# Shaping a minibinder against a fimbrial protein

Our target is a fimbrial protein from Pseudomonadota.

Here is its sequence: MKKIHQLILLFGCLVSHNFVYANSLGNLAQYPPSKLDLTVITSEEGYPVLQPMEINLFSGKYYRLGINCPDVKDDLTGWRIEMSDLLRNSHLRLVTVGDIEIHLQGLSFNAIECDEIGSAHVSFVPIKPGAFDLYVGNVPSAVGRPIGESGVQAKGKFVIGKVIVN

And here is the minibinder we start from: GPKVVRAELTPSSNVDDIVNEYKDVFTEEELKQLKEIFEELKEEINDKVPALKVLIVLQDGKPTVFYKLILNQ

Computed backbone of the complex, before any changes:
């Protein structure tokens, strides 16, 4: 009788362990997405600032990231936010602007450009762990064309934020 | 925080005068770097682009140059 009770207890522990393991795996990609927002602010001195400057994400988790653009008040407030390092290492599902959804199938993009007040949302799953910069600054066009007729041109790389993927 | 320089560049702009306005903010090496940047930016000015609006942000010795073309109407 004591040996049979010990075997039942050991079996129950193994079953519980298996259920916890399976349940953990099922939660990693669960809909709906976790919502986050990054706000682009033009500082008093005239350069862009991201608020918050740093966010922490988990690889394999589903997010909806909002980029909120400031009201443009002078000639140097149209900002192109380069995101390619993060997005290249992620699975992108859709981009939302207002009520318009752009569903992606194996496609990505490099940047979101703030030319006026508004928001865009990126729904994605980060894949590769790492630290990924968000920055303002252009790589010159290979054909010498300006990037956007009304946008701010930039030379160099001005890091405004960081996305940590764990 | 980063150090900043603002200017509007035209064909008549004197780069030395612009940079000299910032002599109390920047080191001599930084002023030399700014002068080189402004001289390069003046090359963008032509009949179609009579002026540039410029913001230079210097952070940890690294410049980022923001500029907007001012076009003729």
């Amino acid at each position: 009788m004591k040996k049979i009770h010990q075997l039942i207890l050991l079996f129950g522990c193994l079953v519980s362990h298996n259920f916890v393991y399976a349940n953990s795996l099922g939660n990693l990609a669960q809909y709906p997405p976790s919502k986050l927002d990054l706000t682009v602010i033009t500082s008093e001195e005239g350069y862009p600032v991201l608020q918050p400057m740093e966010i922490n994400l988990f690889s394999g988790k589903y997010y909806r990231l909002g980029i909120n653009c400031p009201d443009v008040k002078d000639d140097l407030t149209g900002w192109r936010i380069e995101m390619s390092d993060l997005l290249r290492n992620s699975h992108l599902r859709l981009v939302t602007v207002g009520d318009i959804e752009i569903h992606l199938q194996g496609l990505s993009f490099n940047a979101i450009e703030c030319d006026e007040i508004g928001s865009a949302h990126v729904s994605f799953v980060p894949i590769k762990p790492g630290a990924f910069d968000l920055y303002v600054g252009n790589v010159p066009s290979a054909v010498g064309r300006p990037i956007g007729e009304s946008g701010v041109q930039a030379k160099g790389k001005f890091v405004i934020g960081k996305v940590i993927v764990n | 925080g980063p150090k900043v320089v603002r200017a509007e560049l035209t064909p008549s702009s004197n780069v030395d005068d612009i940079v000299n306005e910032y002599k109390d903010v920047f080191t001599e090496e930084e002023l030399k770097q700014l002068k080189e940047i402004f001289e390069e930016l003046k090359e963008e000015i032509n009949d179609k682009v009579p002026a540039l609006k410029v913001l230079i942000v210097l952070q940890d010795g690294k410049p980022t140059v923001f500029y907007k073309l001012i076009l003729n109407q």

Every structure and outcome we discuss is computed, and none is measured by experiment.

## Serine in place of Asn46, methionine in place of Val57

We begin with serine in place of the binder's Asn46, in a loop, and methionine in place of Val57, on its second strand. Predicted affinity is much higher.

Valine lies against the target's Tyr47 and Phe158. Methionine, longer and more flexible, keeps both and also reaches Pro48 and Trp79. Elsewhere the binder trades some packing for hydrogen bonds to the backbone of target Gly46 and Phe158. Position 46 has no lasting contact before or after, so the likelier explanation is that methionine fills this aromatic patch better. Both mutations enter the working design.

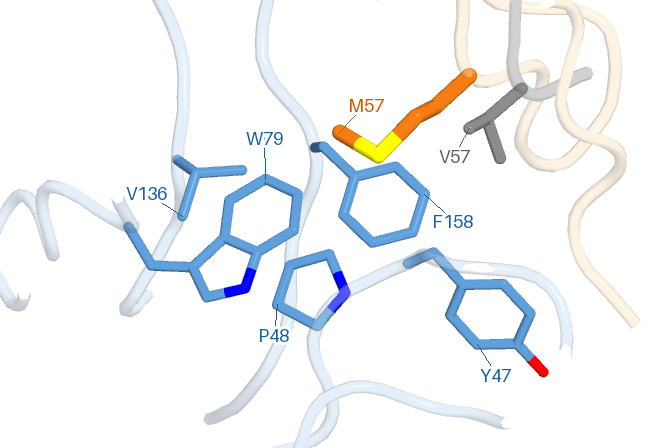
Methionine in place of Val57 near target Tyr47, Pro48, Trp79 and Phe158, with the old side chain gray, the new orange and the target blue. In every panel, a dashed line is a polar contact in that particular model; a bond that most other predictions lack is treated as absent in the text.

## Asparagine in place of Arg6, tyrosine in place of Phe66

Next come asparagine in place of Arg6, on the first strand, and tyrosine in place of Phe66, on the third. The modelled interface improves.

Asparagine gives up arginine's salt bridge to target Asp74 and hydrogen-bonds to the backbone of Glu45 instead of Gly46. Tyrosine keeps the ring against target Val136, Gly137, Val152 and Ala154, adds Trp79, and hydrogen-bonds to the Gly137 backbone. That polar anchor may outweigh the lost salt bridge, though we cannot separate the effects. We carry both forward.

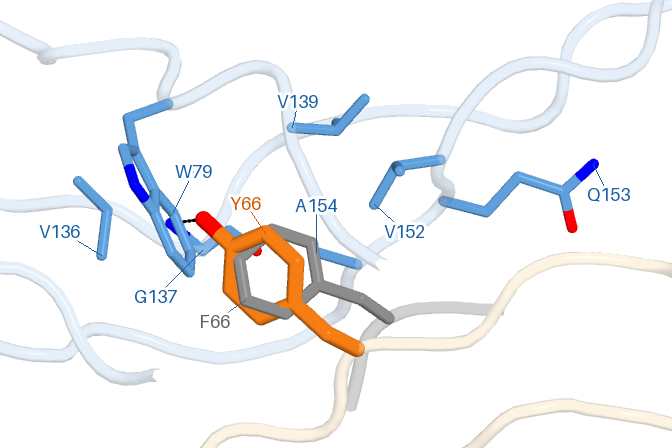
Tyrosine in place of Phe66, among target Trp79, Val136, Gly137, Val152 and Ala154.

## Tryptophan in place of Gln59, histidine in place of Lys68

Now take tryptophan in place of Gln59, on the second strand, and histidine in place of Lys68, on the third. This design scores far below the working design.

Glutamine rests on target Phe158 and Val159 and hydrogen-bonds to the Val159 backbone, while lysine leans on Val152. A bulky indole may not fit where the slim amide does, but the variant cannot be placed reliably, so its contacts are unknown.

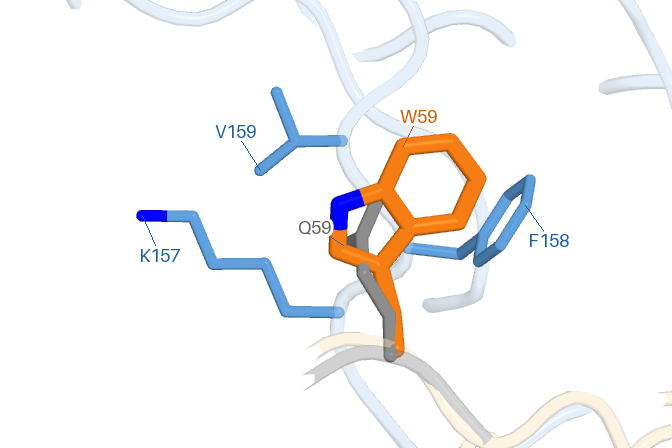
Tryptophan in place of Gln59, overlaid on the earlier pose by target Lys157, Phe158 and Val159.

## Histidine in place of Lys53, arginine in place of Met57

Back on the working design, the second strand receives histidine in place of Lys53 and arginine in place of Met57. The result is predicted to bind far worse.

The binder now sits differently. Position 53 leaves target Leu76 for a hydrogen bond to the Lys157 backbone, and position 57 leaves Tyr47 and Phe158 for Trp79. Plausibly, the patch that suits methionine resists a buried charge.

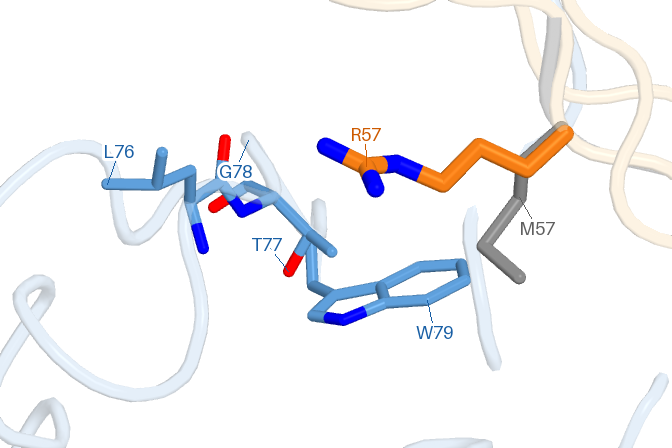
Arginine in place of Met57 near target Leu76, Thr77 and Trp79, with the old binder overlaid on the new pose.

## Glutamate in place of Leu55, asparagine in place of Tyr67

What about glutamate in place of Leu55, on the second strand, with asparagine in place of Tyr67, on the third? Predicted affinity is far lower, and we keep neither.

Leucine only grazes target Glu45, Gly46, Leu76 and Trp79. Tyrosine pairs backbone to backbone with target Gln153, and also lies against that residue and hydrogen-bonds to it. No dependable pose emerges, but asparagine may be too short to replace the ring, and glutamate may sit poorly beside hydrophobic and acidic neighbours.

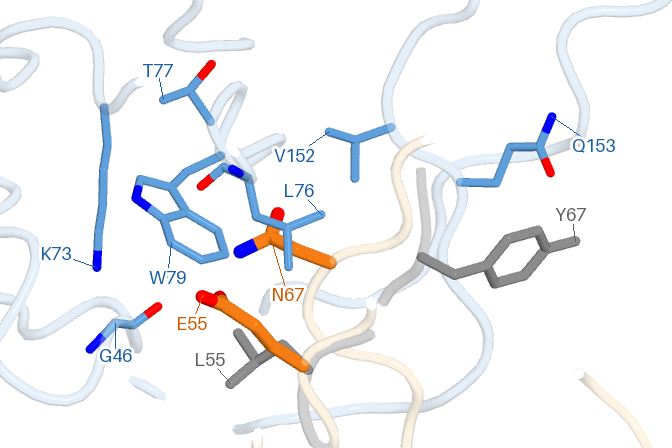
Asparagine in place of Tyr67 and glutamate in place of Leu55, overlaid on the earlier pose near target Leu76, Trp79 and Gln153.

## Glutamine in place of Met57, tyrosine in place of Leu69

Here we have glutamine in place of Met57 and, on the third strand, tyrosine in place of Leu69. This is expected to be a much weaker binder than the working design.

Methionine covers target Tyr47 and Phe158, whereas leucine just brushes Ser150 and Gln153. The new arrangement is uncertain. Still, glutamine is about methionine's length, so together with the arginine result this suggests that polarity is unwelcome at position 57.

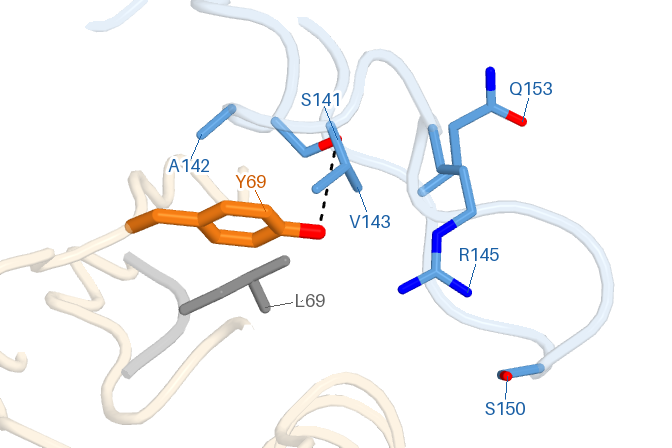
Tyrosine in place of Leu69, near target Arg145, Ser150 and Gln153.

## Aspartate in place of Tyr67, tyrosine in place of Leu71

With aspartate in place of Tyr67 and tyrosine in place of Leu71, in the loop after the third strand, the modelled interface deteriorates sharply. Both are set aside.

The old residues meet target Gln153 and Gly148, respectively, and the new ones cannot be located with confidence. Aspartate lacks the ring and is a poor strand former, so it may loosen the backbone pairing.

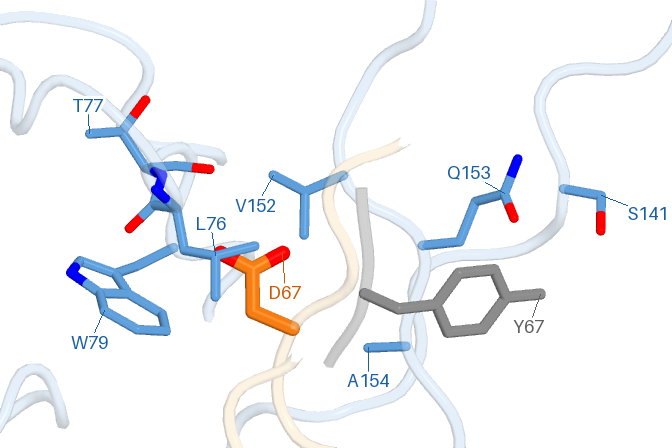
Aspartate in place of Tyr67, overlaid on the earlier pose by target Val152, Gln153 and Ala154.

## Histidine in place of Lys53, isoleucine in place of Tyr66

This design combines histidine in place of Lys53 with isoleucine in place of Tyr66. It is predicted to bind much worse than the working design.

Lysine touches target Leu76, and tyrosine nestles among Trp79, Val136, Val152 and Ala154. Isoleucine has neither a flat ring nor a hydroxyl to offer the Gly137 backbone. That could explain the loss, although we lack a trustworthy pose and histidine may share the blame.

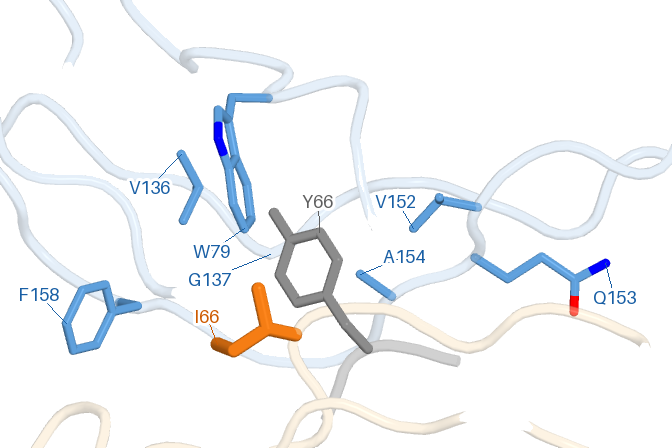
Isoleucine in place of Tyr66, overlaid on the earlier pose among target Trp79, Gly137 and Val152.

## Tyrosine in place of Pro2, histidine in place of Leu71

Turn to the loops at either end, with tyrosine in place of Pro2 and histidine in place of Leu71. The pair scores far below the working design.

Proline sits against target Tyr47 and Phe158, and leucine against Gly148. Perhaps both spots prefer nonpolar, aliphatic side chains, but without a settled pose the contacts cannot tell us.

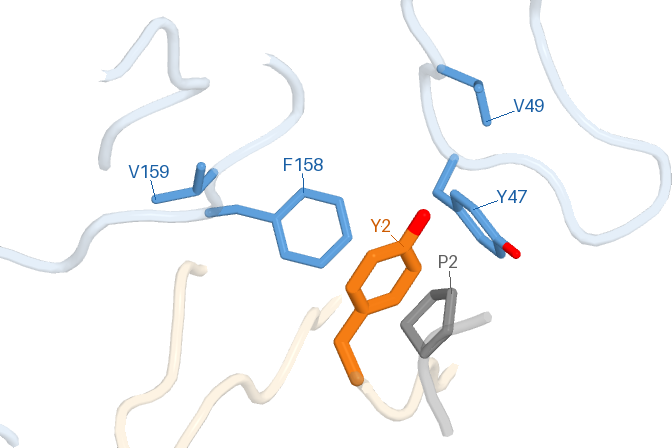
Tyrosine in place of Pro2, beside target Tyr47 and Phe158.

## Arginine in place of Gln59, valine in place of Leu69

Now we try arginine in place of Gln59 and valine in place of Leu69. Predicted affinity is much lower, so the working design stands.

Arginine keeps target Phe158 and the hydrogen bond to Val159, but no longer nestles against that valine. The binder's new valine, like leucine, only skims the surface around target Ser150. Binder Leu55 gains packing, yet Asn6 and Thr64 lose hydrogen bonds and Leu71 leaves target Gly148. The cost seems spread across the interface.

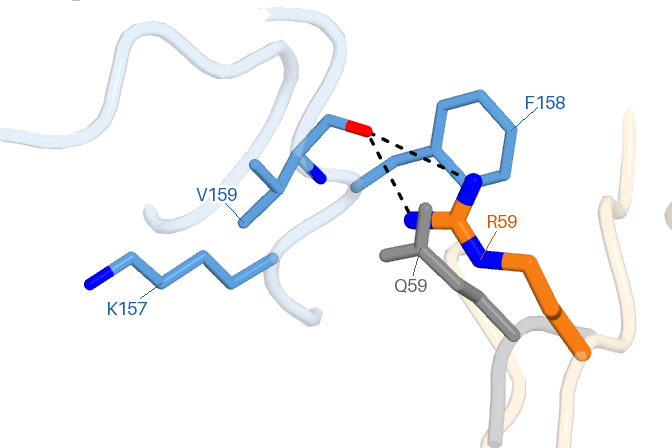
Arginine in place of Gln59, beside target Lys157, Phe158 and Val159.

## Methionine in place of Val54, tryptophan in place of Gln59

On the second strand, methionine in place of Val54 joins tryptophan in place of Gln59. We expect a far weaker binder, and neither stays.

Valine hardly reaches target Leu76, while glutamine engages Phe158 and Val159. The variant finds no convincing placement. Tryptophan has now fared badly with different partners, which points toward it without proving the case.

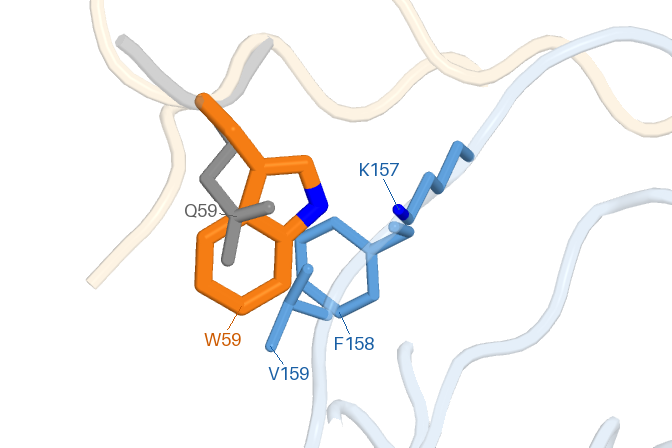
Tryptophan in place of Gln59, superimposed on the earlier pose near target Phe158 and Val159.

## Phenylalanine in place of Lys53, alanine in place of Val65

Consider phenylalanine in place of Lys53 and, on the third strand, alanine in place of Val65. Relative to the working design, the modelled interface deteriorates badly.

Lysine contacts target Leu76, and valine pairs its backbone with Lys155. Alanine has the same backbone groups but favors strands less, so the pairing may suffer. With the new pose unresolved, that remains a guess.

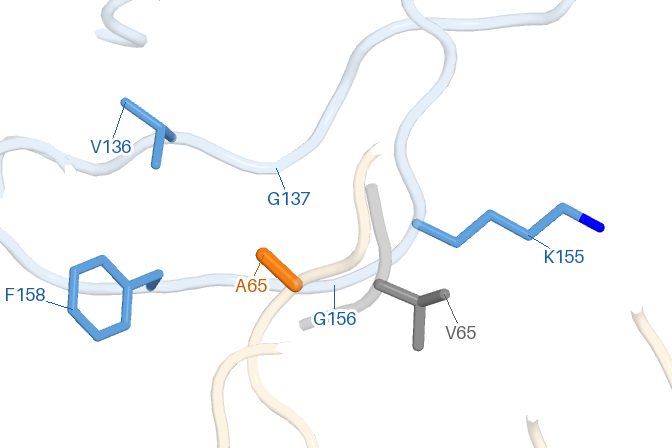
Alanine in place of Val65, overlaid on the earlier pose by target Lys155 and Gly156.

## Glutamine in place of Lys53, glutamate in place of Thr64

Next is glutamine in place of Lys53, with glutamate in place of Thr64 on the third strand. This one scores far below the working design.

Lysine's partner is again target Leu76. Threonine tucks against Gly156 and Phe158 and hydrogen-bonds to the backbone of Lys157 and Phe158. We have no reliable view of the replacements, but a longer, charged side chain without a hydroxyl probably suits that close approach poorly.

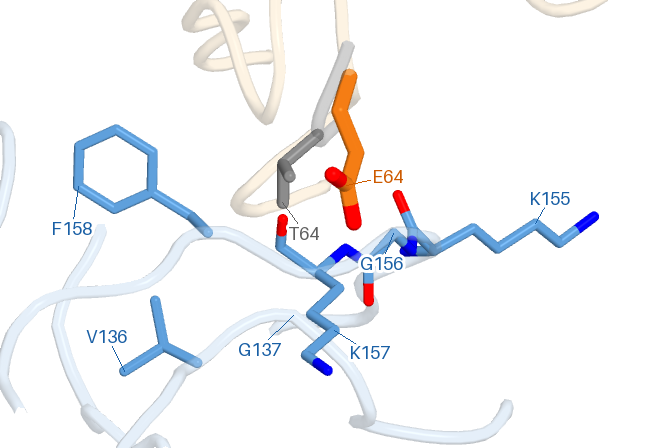
Glutamate in place of Thr64, overlaid on the earlier pose by target Gly156, Lys157 and Phe158.

## Phenylalanine in place of Leu55, asparagine in place of Tyr67

Suppose we put phenylalanine in place of Leu55 and asparagine in place of Tyr67. The design is predicted to bind far worse and is dropped.

Leucine's light touch near target Leu76 and Trp79 and tyrosine's hold on Gln153 give way to an uncertain pose. Asparagine does poorly whether position 55 is acidic or aromatic, making the loss of tyrosine the common suspect.

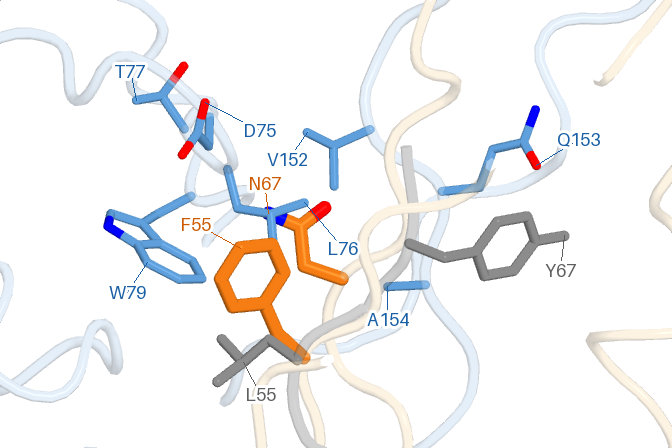
Asparagine in place of Tyr67 and phenylalanine in place of Leu55, overlaid on the earlier pose near target Leu76, Trp79 and Gln153.

## Arginine in place of Asn6, lysine in place of Leu69

Now come arginine in place of Asn6 and lysine in place of Leu69. This is expected to be a stronger binder.

Arginine trades the hydrogen bond to target Glu45 for its earlier one to Gly46 and recovers the Asp74 salt bridge. Lysine lies along target Ser150 and forms a backbone hydrogen bond with it, where leucine scarcely made contact. Binder Met57 regains target Pro48 and Trp79, although packing on Leu76 and Val136 is lost by binder Lys53 and Tyr66, respectively. Either mutation could drive the gain, and both join the working design.

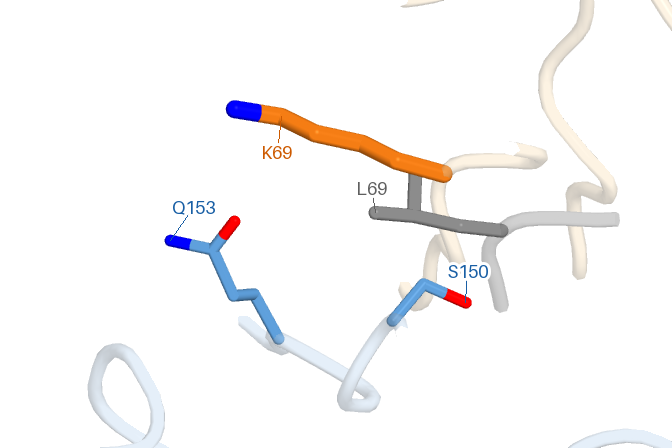
Lysine in place of Leu69, beside target Ser150 and Gln153.

## Isoleucine in place of Lys68 and Lys69

Staying on the third strand, we put isoleucine in place of both Lys68 and Lys69. Predicted affinity is far lower, so the lysines remain.

Ile68 keeps target Leu76 and Val152 and adds Asp75, Ser150 and Gly151. Ile69, however, loses the hydrogen bond to Ser150 and only brushes it. Notice that broader packing need not help. The missing bond, or a nonpolar group against Asp75, may cost more.

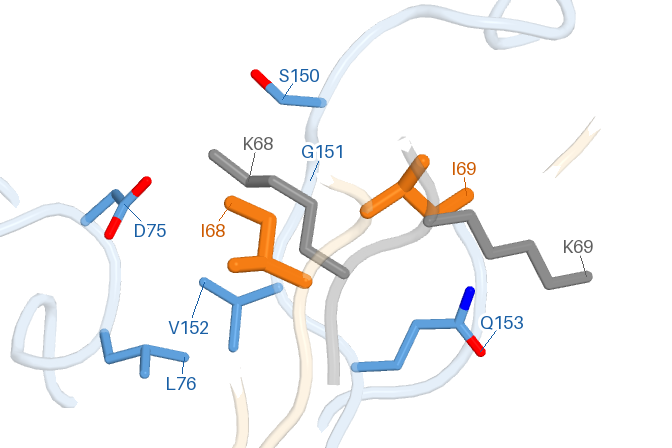
Isoleucine in place of Lys68 and Lys69, near target Asp75, Leu76, Ser150 and Val152.

## Phenylalanine in place of Gln59, isoleucine in place of Val65

What happens with phenylalanine in place of Gln59 and isoleucine in place of Val65? The design scores far below the working design.

Isoleucine preserves the backbone pairing with target Lys155. Phenylalanine keeps Phe158 but loses Val159, hydrogen bond included. Salt bridges to target Asp75 appear, while binder Arg6, Met57 and Tyr66 lose their links to target Gly46, Trp79 and Thr77, respectively. Since arginine at 59 keeps the hydrogen bond and also fares badly, glutamine's size may matter alongside its polarity.

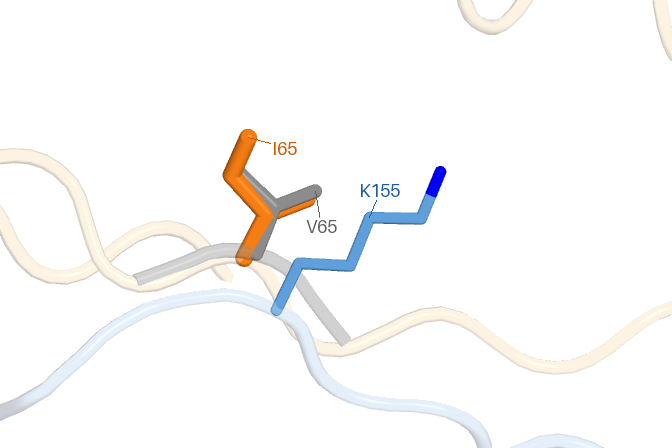
Isoleucine in place of Val65, beside target Lys155.

## Tyrosine in place of Leu55, aspartate in place of Pro63

Take tyrosine in place of Leu55 and aspartate in place of Pro63, on the third strand. The modelled interface deteriorates severely, and neither is kept.

Leucine lies at the fringe of target Asp74, Leu76, Thr77 and Trp79, and proline at the fringe of Lys155 and Gly156. The variant has no well-defined pose, and such slight contacts do not explain so large a loss.

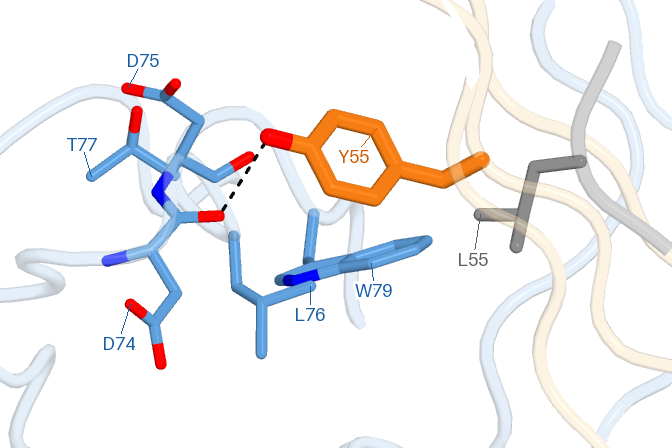
Tyrosine in place of Leu55, near target Asp74, Leu76 and Trp79.

## What this target wants from a binder

The best design overall carries Ser46, Met57, Tyr66 and Lys69, with Arg6 restored. It is predicted to bind far better than the start, and its interface is modelled with confidence.

Here is its sequence: GPKVVRAELTPSSNVDDIVNEYKDVFTEEELKQLKEIFEELKEEISDKVPALKVLIMLQDGKPTVYYKKILNQ

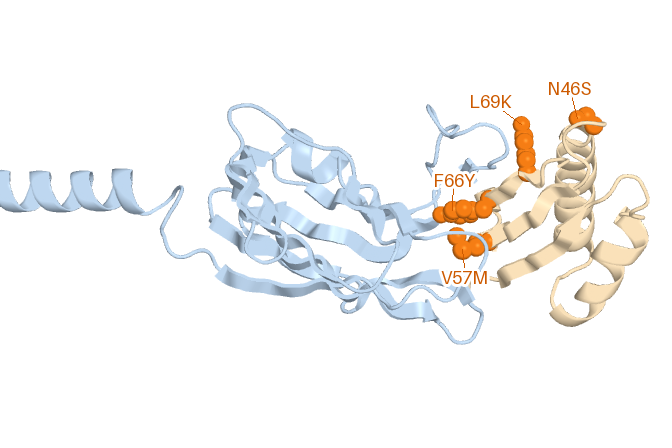
The whole final complex, with the target pale blue, the binder pale orange and side chains that differ from the start as orange spheres.

The predictions favor a binder strand that pairs with the target's, through the backbones of Val65 and Tyr67 against target Lys155 and Gln153. Along that strand they favor a small hydroxyl side chain at 64, tyrosines that both pack and hydrogen-bond at 66 and 67, and lysines at 68 and 69.

Against the target's Tyr47 and Phe158, they favor compact Pro2 and flexible, nonpolar Met57, which also reaches target Trp79. Around this core, they favor glutamine at 59 for target Val159 and, in the best design, arginine at 6 for target Asp74.

They disfavor polar residues at 57, larger ones at 59, short polar ones at 67, and trading the lysines at 68 and 69 for isoleucine. Even lightly engaged Leu55 is never replaced with a predicted gain. Remember, though, that every mutation comes with a partner, so each preference is an inference from paired changes.